Side-chain substitutions at a nanobody interface with YpeB

The site considered here on YpeB, an uncharacterized protein from Escherichia coli O157:H7, poses a problem of mixed chemistry. Its largely helical surface sets leucines and isoleucines among glutamates, glutamines and a lysine, so a binder must cover nonpolar side chains without depriving charged neighbours of water or a partner.

The target sequence is: MEKEQLIEIANTIMPFGKYKGRRLIDLPEEYLLWFARKDEFPAGKLGELMQITLLIKTEGLTQLVQPLKRPL

The starting binder is a 120-residue nanobody: EVQLVESGGGLVQPGGSLTLSCAASGSKFDAVIGAWYRQAPGKKRELVAGIEQAAIDWYMDSVKGRFTISRDNAKNSVYLQMNSLRAEDTAVYYCAAMAQKGEPIVHMYWGQGTLVTVSS

Co-folded model of the target and the binder:
Amino acid sequence: MEKEQLIEIANTIMPFGKYKGRRLIDLPEEYLLWFARKDEFPAGKLGELMQITLLIKTEGLTQLVQPLKRPL
Amino acid sequence: EVQLVESGGGLVQPGGSLTLSCAASGSKFDAVIGAWYRQAPGKKRELVAGIEQAAIDWYMDSVKGRFTISRDNAKNSVYLQMNSLRAEDTAVYYCAAMAQKGEPIVHMYWGQGTLVTVSS
């Protein structure tokens, strides 16, 4: 995992769904788990970042990503 | 396959110090996040400290000012300096790393754990 992906998780905006407009790191863990349980993460880069985001949250590492947020 | 190997645990008196080391096998292991977790008997595993590749670090409140996480990228190693140890710090300490195994796959790697016992 490149540190660029951590920066992307801190700064990429969810483009659709219930939490459209939130940074990926700010998506609720349960919402991400829903995608994982159904194997329905979006294709491509967005889905990859969402999967990494879920891993960060389940392992309790969110605080290492928060400082990477840039002003919107 | 990447393996993490912890060392440095042992028995120490309250107020003492220990340095935990975690070495990763293989020169191609590029951990983006290095971390130390601990688990006391009958308790949930908890994150003690983490450090990312850009040297941003984080500590749980009860260890701030006493513990220091660091990394040495040339040696593929992560360290935890533990000072002013207390009985409450007694636990099995696990090294963990978040890293790619292949592009763009992300995985957590775990050591087997090293026991730290703090007793008078």
């Amino acid at each position: 995992m490149e540190k660029e992906q951590l920066i992307e998780i801190a700064n990429t905006i969810m483009p659709f769904g219930k939490y459209k407009g939130r940074r990926l790191i700010d998506l609720p863990e349960e919402y991400l788990l829903w995608f994982a349980r159904k194997d329905e993460f979006p294709a491509g880069k967005l889905g990859e970042l969402m999967q990494i985001t879920l891993l960060i949250k389940t392992e309790g590492l969110t605080q290492l990503v928060q400082p990477l947020k840039r002003p919107l | 396959e990447v393996q993490l190997v912890e060392s440095g645990g042992g028995l120490v008196q309250p107020g003492g110090s220990l340095t935990l080391s975690c070495a990763a096998s293989g020169s191609k292991f590029d951990a983006v996040i290095g971390a130390w977790y601990r688990q006391a008997p009958g308790k949930k595993r908890e994150l003690v400290a983490g450090i990312e590749q850009a040297a941003i670090d984080w500590y749980m409140d009860s260890v701030k000012g006493r513990f220091t996480i660091s990394r040495d990228n040339a040696k593929n190693s992560v360290y935890l300096q533990m000072n002013s140890l207390r009985a409450e710090d007694t636990a099995v300490y696990y090294c963990a790393a978040m890293a790619q195994k292949g592009e763009p796959i992300v995985h957590m790697y775990w050591g087997q754990g090293t026991l730290v016992t703090v007793s008078s």

All structures are computed, and every outcome comes from comparing predicted interfaces rather than from measurement. Numbering is sequential along each chain and follows no antibody convention. Each design is made from, and compared with, the best binder so far, called the reference.

In the starting model, binder I33, L47, I56, M98, V106 and M108 cover a nonpolar surface that includes target L6, I52, L55, I56, L61, L64 and L68. From the binder framework, Y37 hydrogen-bonds to the backbone of target E59, and R45 forms a salt bridge with its side chain.

Design 1 combines G50→W in CDR2 with Q100→V in CDR3, and is predicted to lose to the reference by a wide margin. Binder G50 originally grazes target L64, while Q100 rests against target M1 and hydrogen-bonds to its backbone. The variant cannot be placed reliably on the target. Tryptophan may be too large for the space and valine cannot form a side-chain hydrogen bond, but the two effects cannot be separated.

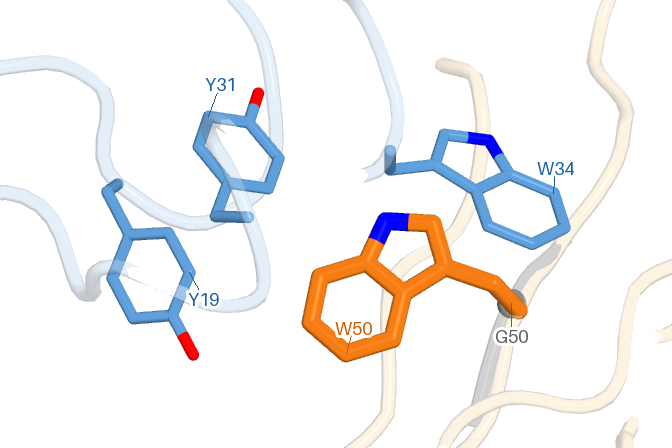
G50→W is shown with the old binder laid onto the new pose, the old side chain in gray, the new one in orange, and target Y19, Y31 and W34 in blue. In every panel, a dashed line is a polar contact in that particular model; the discussion ignores those that don't recur across predictions.

Design 2, E52→T in CDR2, probably renders the modelled binder less sticky toward the target. The glutamate lightly touches target L64 and L68, whereas the threonine finds no lasting partner. The binder also shifts, and its V32 and Q100 lose hold of target M1, which may matter more than the local change.

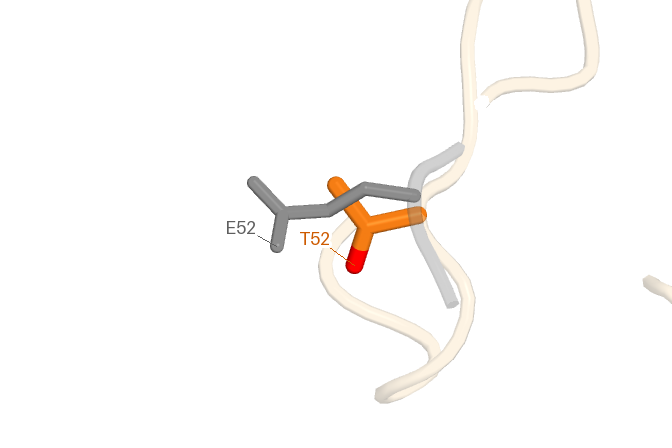
E52→T is shown with the old binder laid onto the new pose and no target residue close enough to draw.

In design 3, predicted affinity after E52→L, A99→R and Q100→R is about unchanged. Binder L52 settles against target L6 and L68. In CDR3, position 99 stays out of the interface, and R100 trades target M1 for packing and a backbone hydrogen bond with target E2. Losses elsewhere, including binder V32 against target M1 and L6, may cancel the gains.

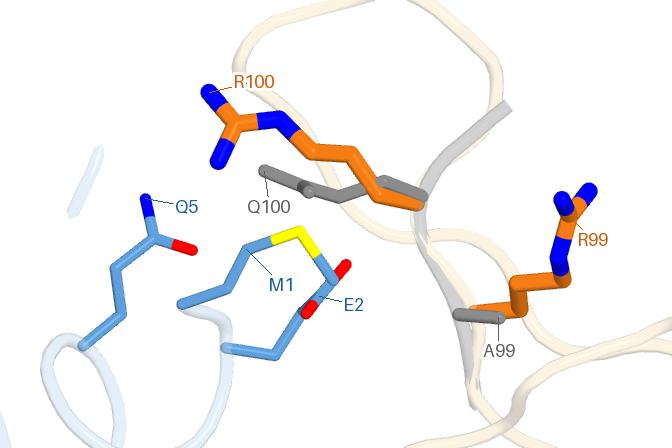
Q100→R and A99→R are shown with target M1, E2 and Q5.

Design 4 introduces A54→L in CDR2, which is predicted to make the binder stick slightly more tightly. Alanine scarcely reaches target K3, but leucine lies against both K3 and I7. The longer side chain plausibly buries more nonpolar surface, including the hydrocarbon stem of the lysine. This design becomes the reference.

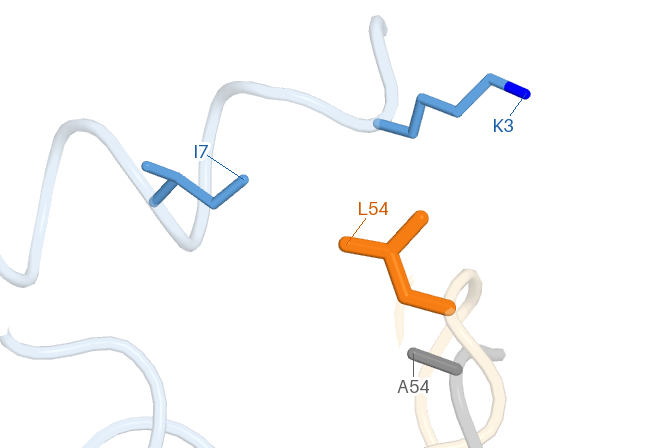
A54→L is shown with target K3 and I7.

In design 5, the computed affinity of the V32→Y variant declines slightly relative to the reference. This CDR1 valine contacts target M1 and L6, whereas tyrosine lies against target E2 and Q5 and hydrogen-bonds to the latter. Binder E52 also loses target L6, and binder P104 loses target E48. The new polar contact apparently does not repay the lost packing.

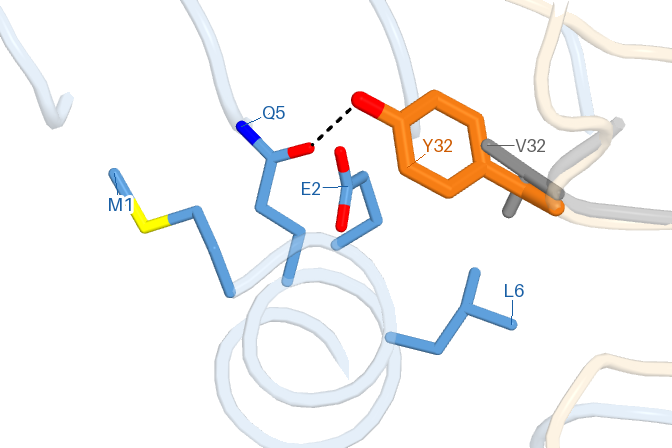
V32→Y is shown with target M1, E2, Q5 and L6.

Design 6 carries M98→L, Q100→R and P104→E, all in CDR3, and is expected to leave the complex about as stable as before. Leucine covers target L55 and I56 just as methionine does. Binder Q100 has no persistent contact in this reference, and arginine reaches target M1. Binder E104 only brushes target Q5 and E48, where proline rests on E48. With binder L54 and I56 also losing some packing, the changes seem to balance.

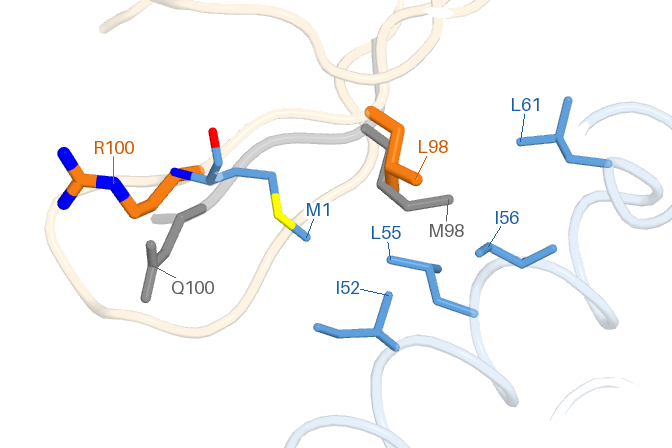
M98→L and Q100→R are shown with target M1, I52, L55, I56 and L61.

Design 7, with Q100→R, P104→R and H107→S, can be called neutral for predicted binding. Binder R100 gains a salt bridge to target E2 and a hydrogen bond to target Q5. Binder R104 replaces proline's packing on target E48 with a salt bridge, and position 107 remains marginal to target L55. Such ion pairs may return little more than it costs to strip water from their charges.

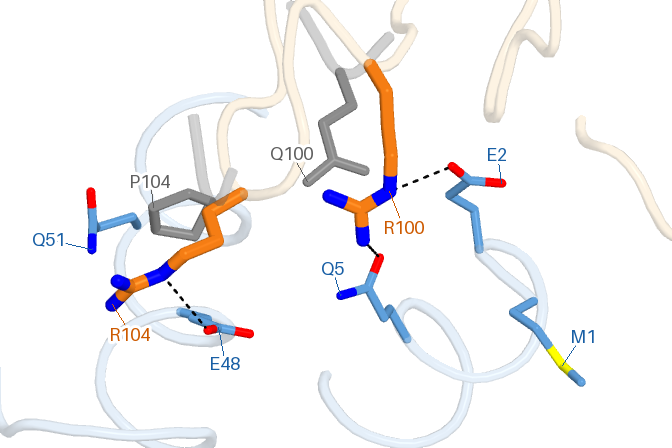
Q100→R and P104→R are shown with target M1, E2, Q5, E48 and Q51.

Design 8 applies E52→T to the reference carrying L54, and renders the modelled binder stickier toward the target. Here the glutamate contacts target L6, and threonine keeps that contact while adding target L64. A compact, uncharged side chain plausibly suits these leucines. Yet the same substitution is probably unfavorable in design 2, which lacks only L54, so the benefit appears to depend on that neighbour. T52 is carried forward.

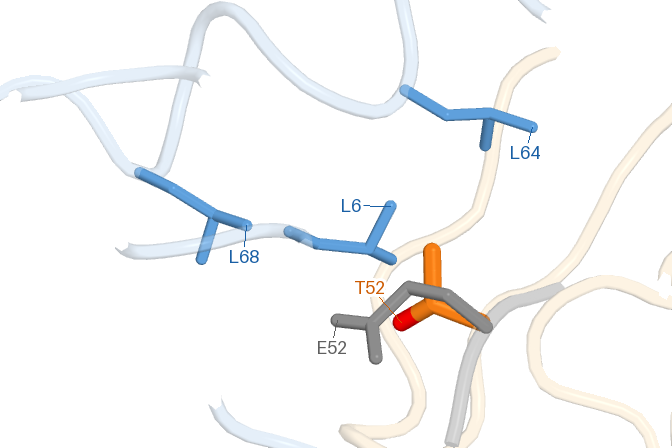
E52→T is shown with target L6, L64 and L68.

In design 9, predicted affinity after W58→D in CDR2 and P104→G is improved. Tryptophan covers target Q63 and L64, while aspartate retains only L64. Glycine gives up proline's faint contact with target E48. The contacts do not explain the gain, and neither substitution can be credited alone. Both enter the reference.

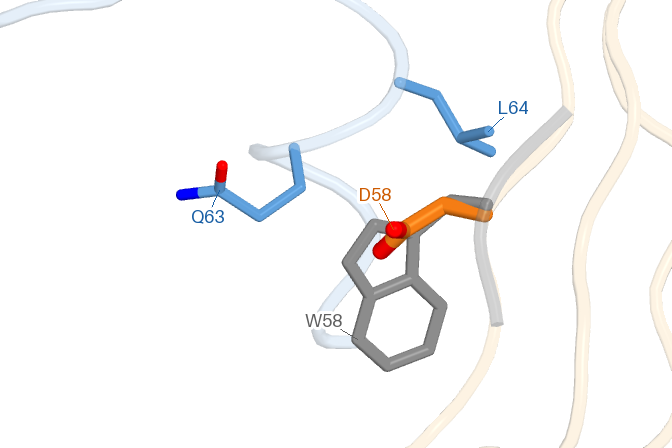
W58→D is shown with target Q63 and L64.

Design 10 brings together F29→A, V32→W and Q53→F, which are predicted to make the binder stick more tightly. CDR1 position 29 has no stable contact before or after. Where V32 meets only target L6, tryptophan keeps L6 and extends over target E2, K3, Q5 and I52. In CDR2, Q53 merely skims target K3, whereas phenylalanine lies across K3, E4 and L6. Binder D30 gains a salt bridge to target K3 and binder Q100 a hydrogen bond to target E2, although T52 loses target L6.

The rings may succeed by covering the target's first helix while staying on its L6, which the tyrosine of design 5 does not do. Individual contributions remain unresolved, and all three substitutions are carried forward.

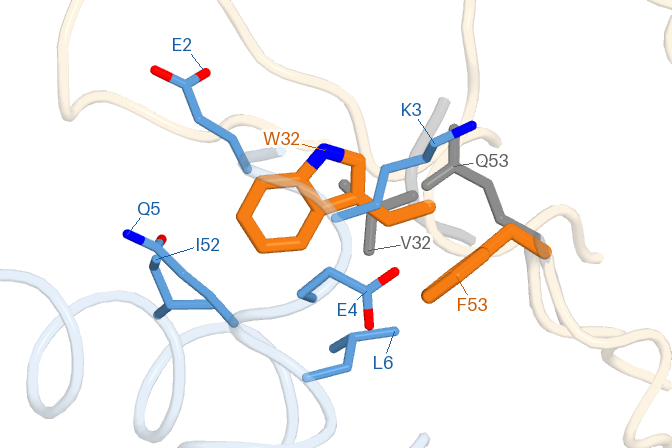
V32→W and Q53→F are shown with target E2, K3, E4, Q5, L6 and I52.

In design 11, the computed affinity of the variant with Q100→R and E103→G is on par with the reference. Arginine replaces glutamine's hydrogen bond to target E2 with a salt bridge and adds a hydrogen bond to target Q5. CDR3 position 103 stays off the target in both forms. Exchanging one polar partner of E2 for another seems to bring little.

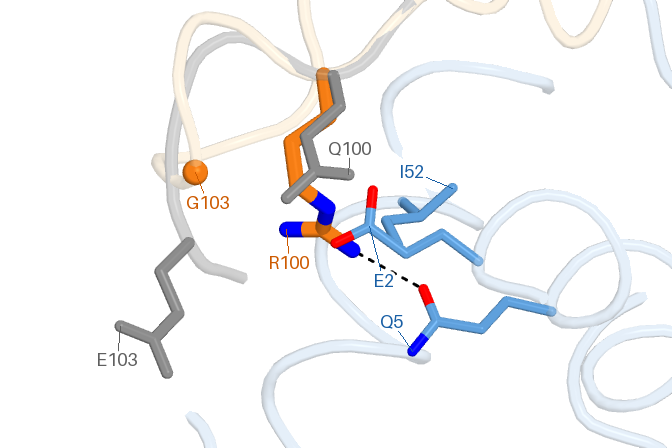
Q100→R and E103→G are shown with target E2, Q5 and I52.

Design 12, Q100→R alone, is expected to leave the strength of the complex essentially unchanged. In place of glutamine's hydrogen bond to target E2, arginine forms salt bridges with target E2 and E48 and a hydrogen bond with target Q5. This isolated comparison supports the inference that extra charge pairing here has little net value.

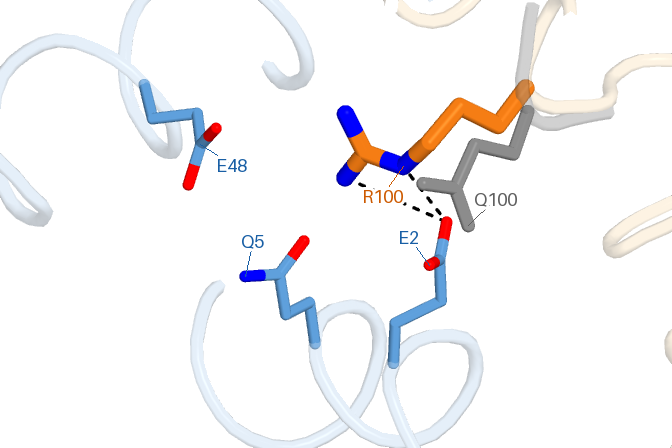
Q100→R is shown with target E2, Q5 and E48.

Design 13, with A55→G in CDR2 and G102→P in CDR3, counts as neutral for predicted binding. Neither position engages the target before or after, but contacts rearrange elsewhere, perhaps through altered loop flexibility. Binder W32 and Q100 pick up target M1, while losses include the salt bridge from binder R45 to target E59 and the packing of binder V106 on target I52.

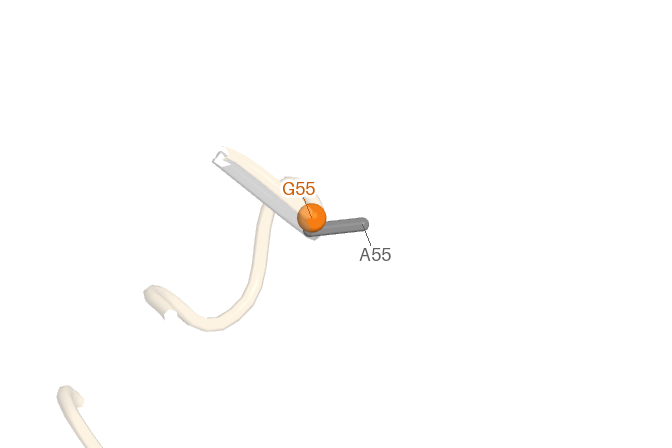
A55→G is shown with no target residue close enough to draw.

Design 14 pairs Q100→R with G104→E and renders the modelled binder less sticky toward the target. Position 100 leaves target E2 for M1, and E104 has no lasting contact where glycine grazes target E48. Despite some gains elsewhere, binder W32 loses target L6 and binder D30 loses its packing against target K3. Since Q100→R alone is neutral, the glutamate is implicated, by itself or together with the arginine. Repulsion from target E48 is possible, but E104 is tolerated in design 6, so any penalty appears to depend on context.

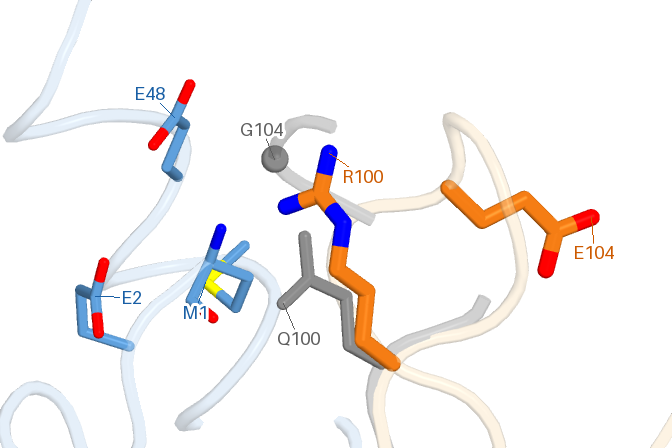
Q100→R and G104→E are shown with target M1, E2 and E48.

The best design overall is design 10, which carries F29→A, V32→W, E52→T, Q53→F, A54→L, W58→D and P104→G. It is predicted to bind far better than the starting nanobody, and its interface is modelled with confidence.

Its sequence is: EVQLVESGGGLVQPGGSLTLSCAASGSKADAWIGAWYRQAPGKKRELVAGITFLAIDDYMDSVKGRFTISRDNAKNSVYLQMNSLRAEDTAVYYCAAMAQKGEGIVHMYWGQGTLVTVSS

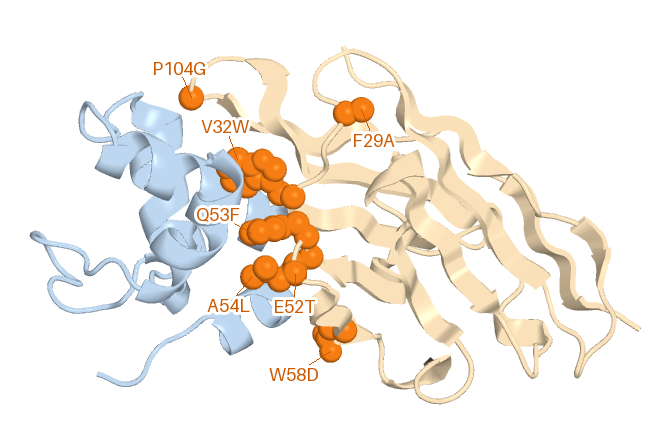
The whole final complex is shown with the target in pale blue, the binder in pale orange, and side chains that differ from the start as orange spheres.

The predictions favor a binder that covers the target's aliphatic surface with nonpolar side chains at positions 33, 47, 56, 98, 106 and 108, flanked by polar contacts from binder Y37 and R45 to target E59 and from binder D30 to target K3. They favor the combination of W32 and F53, introduced with A29, which spreads aromatic surface around target L6. A small, uncharged T52 beside target L64 helps once L54 is present, although that leucine is not among the steady contacts of the final model. D58 and G104 are favored as a pair, for unclear reasons.

The predictions give no reward for added arginine salt bridges to target E2 or E48, and glutamine suffices at binder position 100. They weigh strongly against W50 combined with V100, plainly against E104 combined with R100 in the final background, and slightly against a tyrosine at position 32 that gives up target L6.